Mutating a nanobody against a peptidase A2 domain-containing protein

The target is a peptidase A2 domain-containing protein from Chloroflexota.

Target sequence: MSVTFAYDATYPGPALPVLEFIIAATDAEQAQTVVGLVDSGADGTLIPAAILHAIGARKIDEAWARTVSGERYPVSIFVVTLTIGDYTLPDVELLANDRTDEIIVGRDVLNQLIVTLNGPAALLEVSA

Starting nanobody, numbered sequentially rather than by an antibody scheme: EVQLVESGGGLVQAGGSLRLSCVASGINIKNNILAWYRQPPGNERDWVATILDEKTSVADSVKGRFTVSRDNAKNTLYLQMNSLEPEDTATYYCWDAKYSIWGQGTLVTVSS

Predicted starting complex, target first:
Amino acid sequence: MSVTFAYDATYPGPALPVLEFIIAATDAEQAQTVVGLVDSGADGTLIPAAILHAIGARKIDEAWARTVSGERYPVSIFVVTLTIGDYTLPDVELLANDRTDEIIVGRDVLNQLIVTLNGPAALLEVSA
Amino acid sequence: EVQLVESGGGLVQAGGSLRLSCVASGINIKNNILAWYRQPPGNERDWVATILDEKTSVADSVKGRFTVSRDNAKNTLYLQMNSLEPEDTATYYCWDAKYSIWGQGTLVTVSS
Repeated sequence: MSVTFAYDATYPGPALPVLEFIIAATDAEQAQTVVGLVDSGADGTLIPAAILHAIGARKIDEAWARTVSGERYPVSIFVVTLTIGDYTLPDVELLANDRTDEIIVGRDVLNQLIVTLNGPAALLEVSA
Repeated sequence: EVQLVESGGGLVQAGGSLRLSCVASGINIKNNILAWYRQPPGNERDWVATILDEKTSVADSVKGRFTVSRDNAKNTLYLQMNSLEPEDTATYYCWDAKYSIWGQGTLVTVSS
């Protein structure tokens, strides 16, 4: 069984491969549907802090991230459950984005899925 | 024409209070995650506060001083800022997570 997502054609450059997922805390009465950029170049998944706090996600750790210039800054790590179509990924540990509104789906999530980028159709498919 | 418009910024002395408003048009903010961010001069944008339904959270740096709320009937998000400090000087932006849209910002300057 698979689920398909249209690329984001509102981006002023080439249309972006995005996927829609539900993010929730472990004891979630609060869940939120979000749309994230599929980025296989990213090690980890990045979610705006505003979203993580709103759903009551539990902070479990702190780490250091680096900018492209090598500058270190602290980040918080939160645990969540992600649901993409029929696929549920429990206990995903992801990084809070305190600085921008970017939602990035990195290889920590992508490597658990079969993801097909169909550029001519401007569609992304998630299976397995 | 979807937009968020912040207002209520200005010059205030340390220890003072301001209430910021963010009026949404072209979208309904009910049931959305709404947030306030701020960008101090020459610095990166930082998260300040978020609200979903009746649940709110604020950054540690403003805990006990800032309160976020909303009025769904007026389609408006609020930030009540008390006990202002010079380090609170920044442009304040509202953000709607569902539509990923930002306001244009309102400047708050806190003088000593």

Every structure and outcome here is a computer prediction about the interface, and none comes from an experiment.

Step 1. The starting nanobody, our first working design, receives I33P, L52S and S57G. Its I33, in CDR1, rests against target Q32, I51 and A54. In CDR2, L52 meets target A54 and S57 grazes target H53. Predicted affinity falls, and the mutations are dropped. The variant cannot be placed reliably on the target, perhaps because two substantial hydrophobic side chains are lost together.

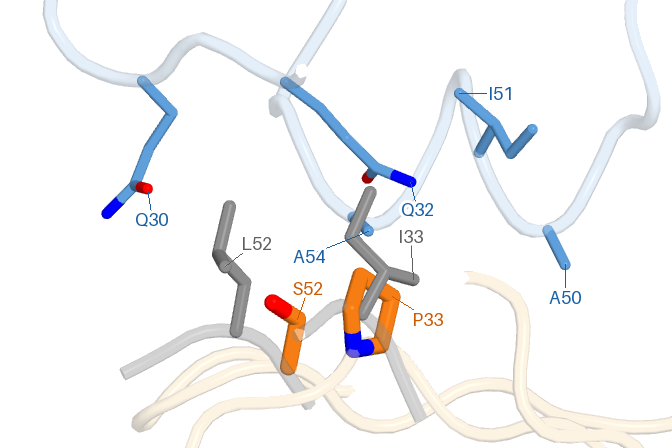
I33P and L52S near target Q32, I51 and A54, with old side chains gray, new ones orange and target residues blue. In every panel, a dashed line is a polar contact in that particular model; the text follows the consensus of the predictions, so the two can differ.

Step 2. I33T comes with T50I and K55G in CDR2. Binder I33 covers target Q32, I51 and A54, while K55 brushes target E29 and Q30. Binder T50 lies against the target helix at A50, H53 and A54, hydrogen bonding to the A50 backbone. The result is a fall in predicted affinity, so the working design stands. No dependable pose emerges. Isoleucine lacks the hydroxyl of T50, which may matter, as may the added polarity at position 33.

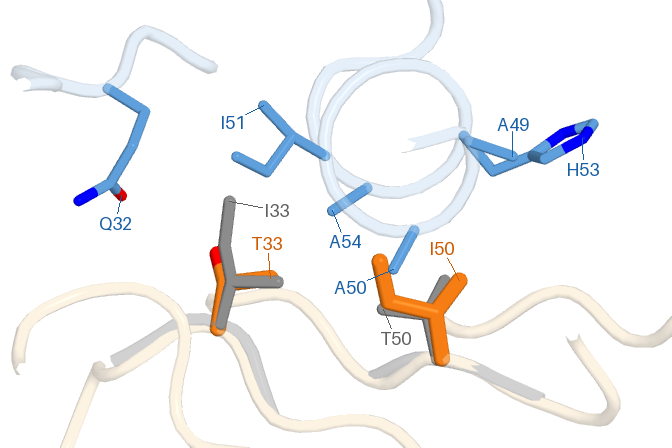
T50I and I33T, overlaid on the earlier pose, beside target Q32, A50, I51, H53 and A54.

Step 3. I33V shortens the side chain facing target Q32, I51 and A54, and S100N replaces a CDR3 serine that hydrogen bonds to target D101. Predicted affinity falls, and neither is kept. Valine might underfill the space against the helix, but the placement is too uncertain to show which mutation matters.

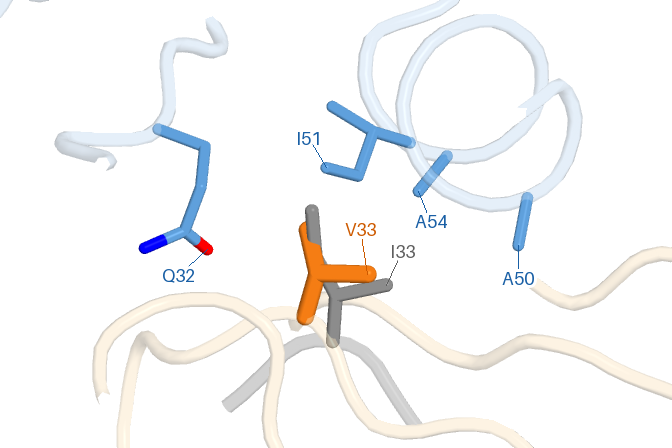
I33V beside target Q32, A50, I51 and A54.

Step 4. Each CDR takes a mutation: N32D, K55N and S100H. Binder N32 has no lasting target contact, K55 skims target E29 and Q30, and S100 hydrogen bonds to target D101. Predicted affinity rises, and all three enter the working design. Binder D32 still lacks a steady partner, N55 grazes target Q30, and H100 only brushes target D101 and I103. These contacts do not explain the gain.

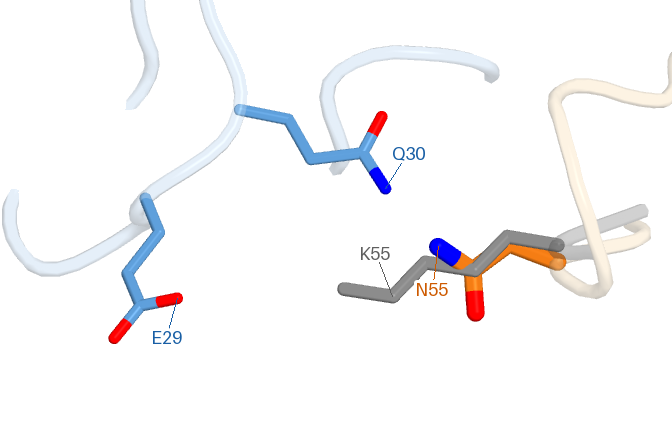
K55N near target E29 and Q30.

Step 5. Next come I33L, T50Y and D53E. Binder I33 and T50 both sit against the target helix, while D53, in CDR2, lightly touches target Q30. Predicted affinity falls sharply, and the set is discarded. There is no trustworthy pose to inspect. A tyrosine ring is plausibly too large for a site where threonine reaches the target's backbone.

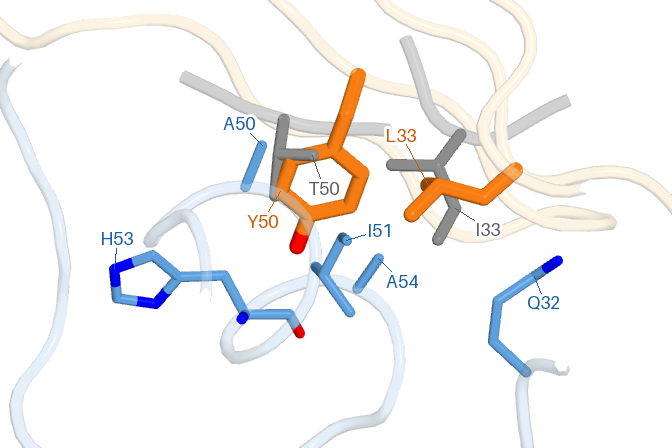
I33L and T50Y with target Q32, A50, I51, H53 and A54.

Step 6. D53N changes the aspartate grazing target Q30, and Y99A removes a CDR3 ring with no steady target contact. Predicted affinity rises, and both are carried forward. Binder N53 now hydrogen bonds to target Q30, and L52 gains contact with target I55. Asparagine can donate as well as accept hydrogen bonds, which may suit glutamine better than aspartate does, though Y99A could also contribute.

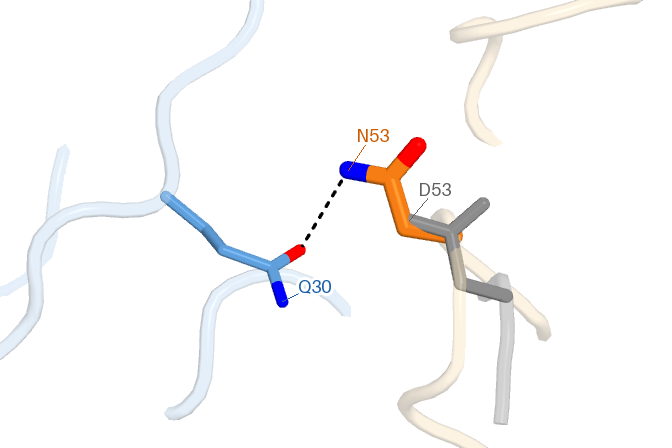
D53N next to target Q30.

Step 7. I33L is paired with N55R. Binder I33 rests on target Q32, I51 and A54, with a backbone hydrogen bond to Q32, while N55 skims target Q30 and A54. A large fall in predicted affinity leaves the working design unchanged. Binder L33 keeps those neighbors and adds target A50, but loses the hydrogen bond. Binder R55 packs against target A54 and bonds to its backbone, and W47 reaches target A49. Meanwhile, T50 loses target H53, and L52 loses target Q30 and I55. The new contacts seem to come at the expense of a better existing fit.

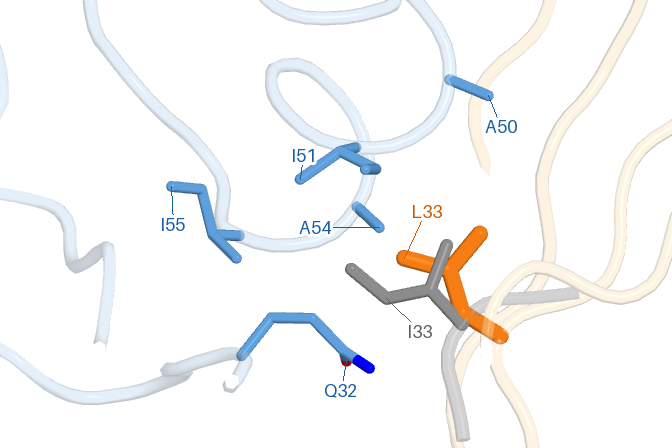
I33L among target Q32, A50, I51, A54 and I55.

Step 8. N55K, S57T and H100G alter residues that make only glancing contact: N55 with target Q30 and A54, S57 with target H53, and H100 with target I103. Predicted affinity falls steeply, and none is retained. Binder K55 hydrogen bonds to the backbone of target H53, T57 leans on that histidine, and G100 has no stable partner. The likely cost lies elsewhere, as L52 leaves target I55 and N53 loses its bond to target Q30.

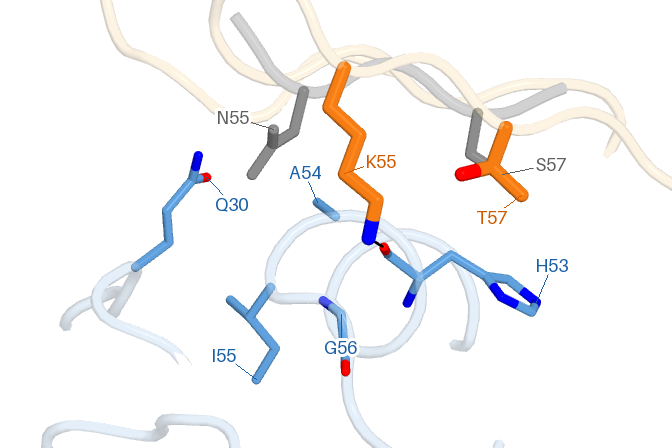
N55K and S57T near target Q30, H53, A54 and I55.

Step 9. K30S in CDR1 joins S57G and V58Y in CDR2. Binder S57 brushes target H53, while K30 and V58 have no steady contacts. Predicted affinity rises, making this the working design. Binder G57 still grazes target H53, S30 and Y58 find no lasting partners, and framework W47 gains target A49. The benefit may be indirect, through a small shift in how the nanobody sits. S57G was also part of step 1, a reminder that a group's outcome does not judge each member.

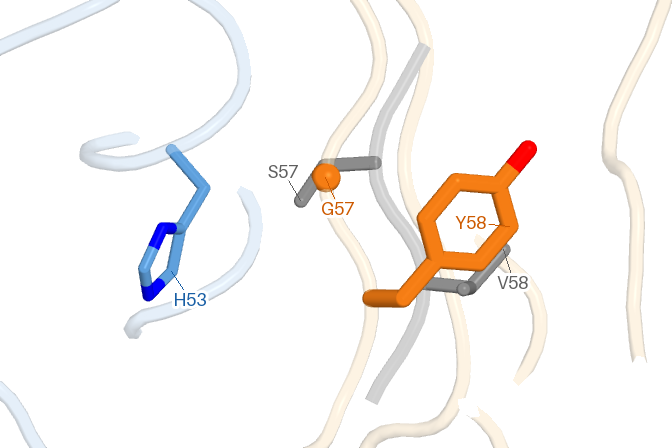
S57G and V58Y with target H53.

Step 10. A35L enlarges a CDR1 residue that just reaches target A50, and L52P replaces the leucine lying across target Q30, A54 and I55. Predicted affinity falls a long way, and both are dropped. The variant has no convincing placement. Proline probably gives up leucine's packing and constrains the backbone, while L35 may crowd the target helix.

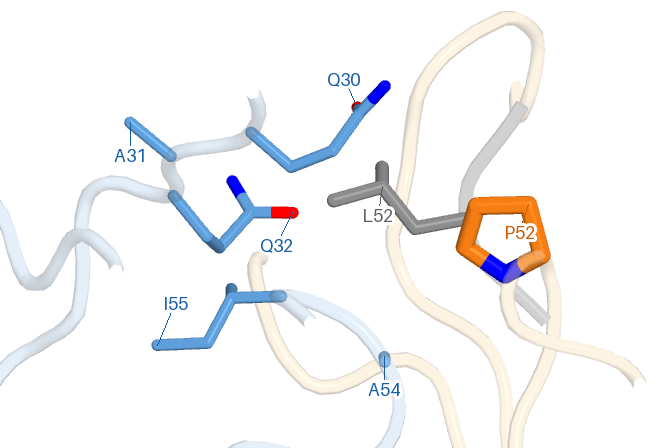
L52P, overlaid on the earlier pose, near target Q30, A54 and I55.

Step 11. The mutations are N31Q and T50L. Binder N31, in CDR1, skims target Q32, and T50 sits against target A50, H53 and A54, bonded to the A50 backbone. The pair brings a steep fall in predicted affinity and is set aside. No reliable contacts can be read. Like isoleucine and tyrosine, leucine is bulkier than threonine and is unlikely to reproduce its close polar contact.

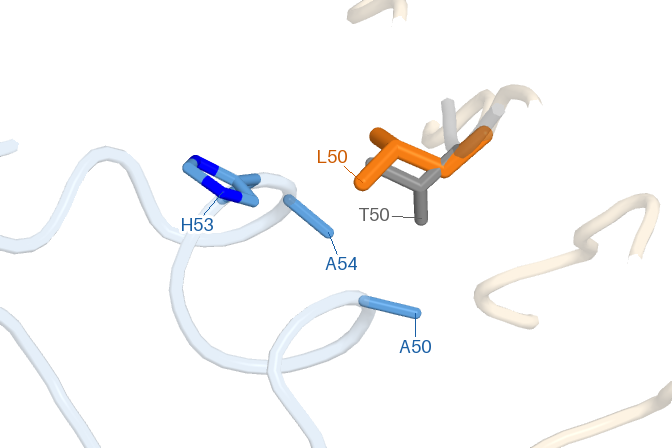
T50L facing target A50, H53 and A54.

Step 12. T50W, L52I and A97R all face the target helix. Binder T50 meets target A50, H53 and A54, L52 meets target Q30, A54 and I55, and A97, in CDR3, meets target I51. Predicted affinity falls sharply, so the working design stays. The pose is unresolved, but crowding is a reasonable guess: two small residues become large, and one brings a charge to a hydrophobic contact.

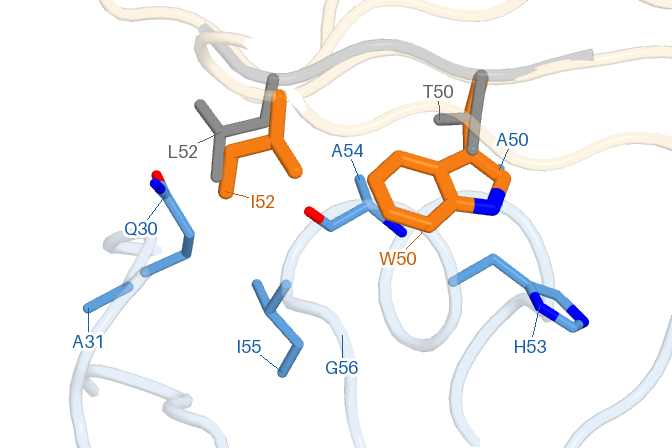
T50W and L52I, overlaid on the earlier pose, with target Q30, A50, H53, A54 and I55.

Step 13. This step combines N31E, G57S and H100F. Binder N31 grazes target Q32 and G57 grazes target H53, while H100 by now both touches and hydrogen bonds to target D101. The fall in predicted affinity is large, and nothing is kept. Binder F100 lies against target D101 and I103 without that bond, S57 presses on target H53, E44 gains target R99, and E31 has no steady contact. The hydrogen bonds from I33 to target Q32 and from N53 to target Q30 disappear, as does L52's contact with target I55. The added packing apparently cannot repay these losses.

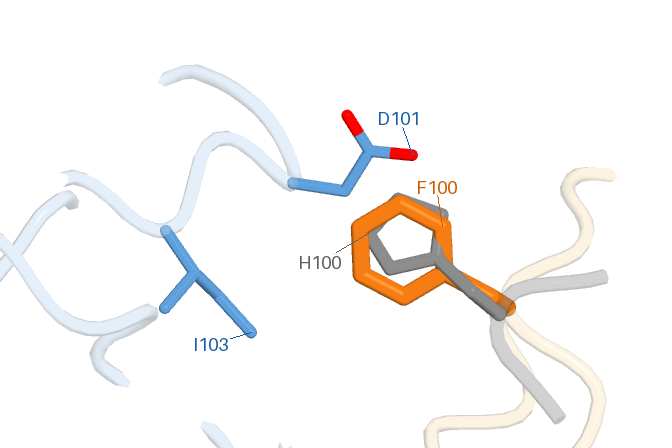
H100F beside target D101 and I103.

Step 14. I33M and K98Q change residues that share target Q32. Binder K98 leans on it from CDR3, while I33 has a backbone hydrogen bond to it and also covers target I51 and A54. Predicted affinity falls heavily, and the pair is discarded. No firm pose is found. Flexible methionine may fit less snugly than isoleucine, although K98Q could share the responsibility.

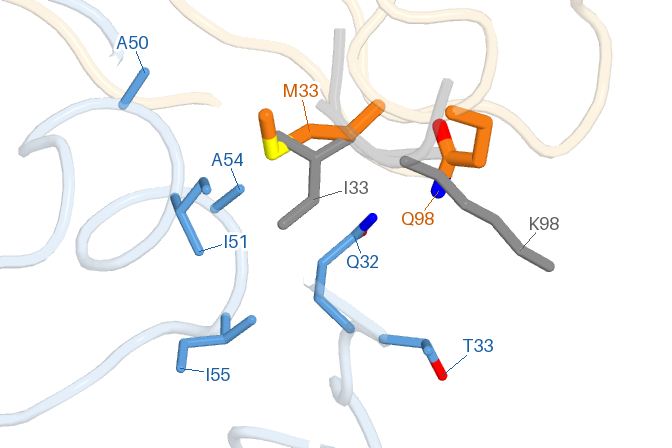
I33M and K98Q around target Q32, I51 and A54.

Step 15. L52I comes with W95H. Binder L52 spans target Q30, A54 and I55, and W95, in CDR3, spreads over target P48, A50, I51 and D101. Predicted affinity falls far below that of the working design, which is retained. The placement is uncertain. Histidine's smaller, more polar ring probably cannot cover the same surface, and isoleucine changes the shape at position 52.

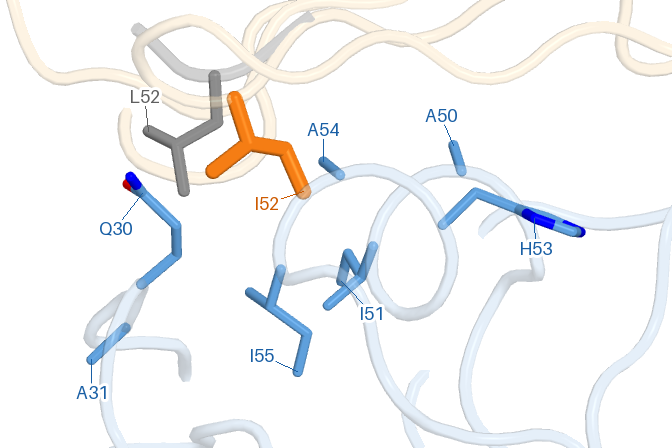
L52I, overlaid on the earlier pose, beside target Q30, A54 and I55.

Step 16. D32S, L52I and N53I are made together. Binder D32 brushes target Q32, L52 rests on target Q30, A54 and I55, and N53 hydrogen bonds to target Q30. Predicted affinity falls steeply, and all three are dropped. Although no pose can be trusted, an isoleucine side chain cannot make the bond that N53 does, and this may compound a poorer fit at position 52.

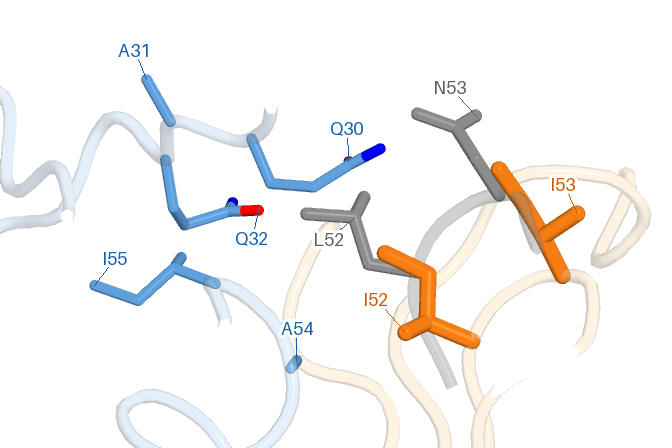
L52I and N53I near target Q30, Q32, A54 and I55.

Step 17. N31R and D32T replace CDR1 residues that lightly touch target Q32, and L52V shortens the side chain on target Q30, A54 and I55. With a large fall in predicted affinity, the working design is again unchanged. The variant cannot be positioned with confidence. Valine may lack leucine's reach, though the CDR1 mutations could matter too.

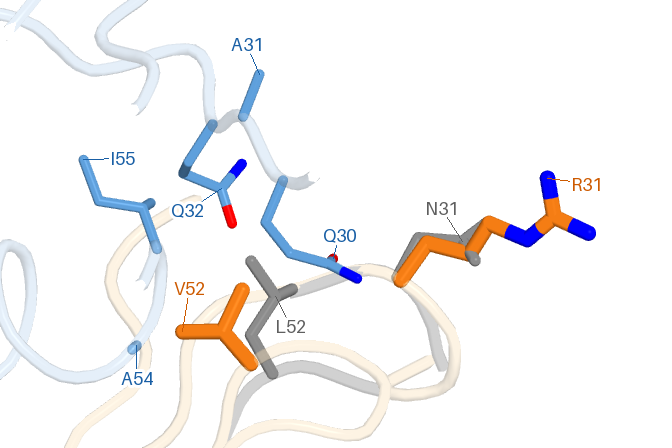
L52V and N31R, overlaid on the earlier pose, with target Q30, Q32, A54 and I55.

The best design is the one from step 9, carrying K30S, N32D, D53N, K55N, S57G, V58Y, Y99A and S100H. Its predicted affinity is far above the start's, and its interface is modelled with moderate confidence.

Final sequence: EVQLVESGGGLVQAGGSLRLSCVASGINISNDILAWYRQPPGNERDWVATILNENTGYADSVKGRFTVSRDNAKNTLYLQMNSLEPEDTATYYCWDAKAHIWGQGTLVTVSS

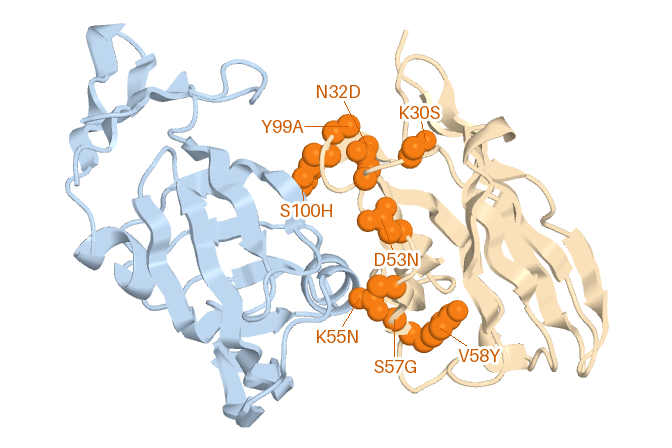
The final complex, with the target pale blue, the binder pale orange and side chains that differ from the start as orange spheres.

The predictions favor a binder that covers the target helix around A50, I51, A54 and I55 with closely fitting hydrophobic side chains. That means isoleucine at binder position 33, leucine at 52, tryptophan at 95 and a small alanine at 97, supported by the framework aromatics Y37 and W47. Among them, position 50 suits a small threonine that can hydrogen bond to the backbone of target A50.

Around this core, the predictions favor polar partners. Binder N53 hydrogen bonds to target Q30, N55 to the backbone of target A54, and H100 and W102 to target D101. Binder E44 forms a salt bridge with target R99, W47 pairs backbone to backbone with target D98, and K98 rests on target Q32.

Every predicted gain comes from mutations at or beyond the edge of the interface, while every set that alters binder I33, T50, L52, W95 or A97 lowers predicted affinity. No mutation is tested alone, so these preferences are inferences. They argue against adding bulk at position 50, making even conservative swaps at 33 or 52, and gaining peripheral contacts at the cost of those with target Q30 and I55.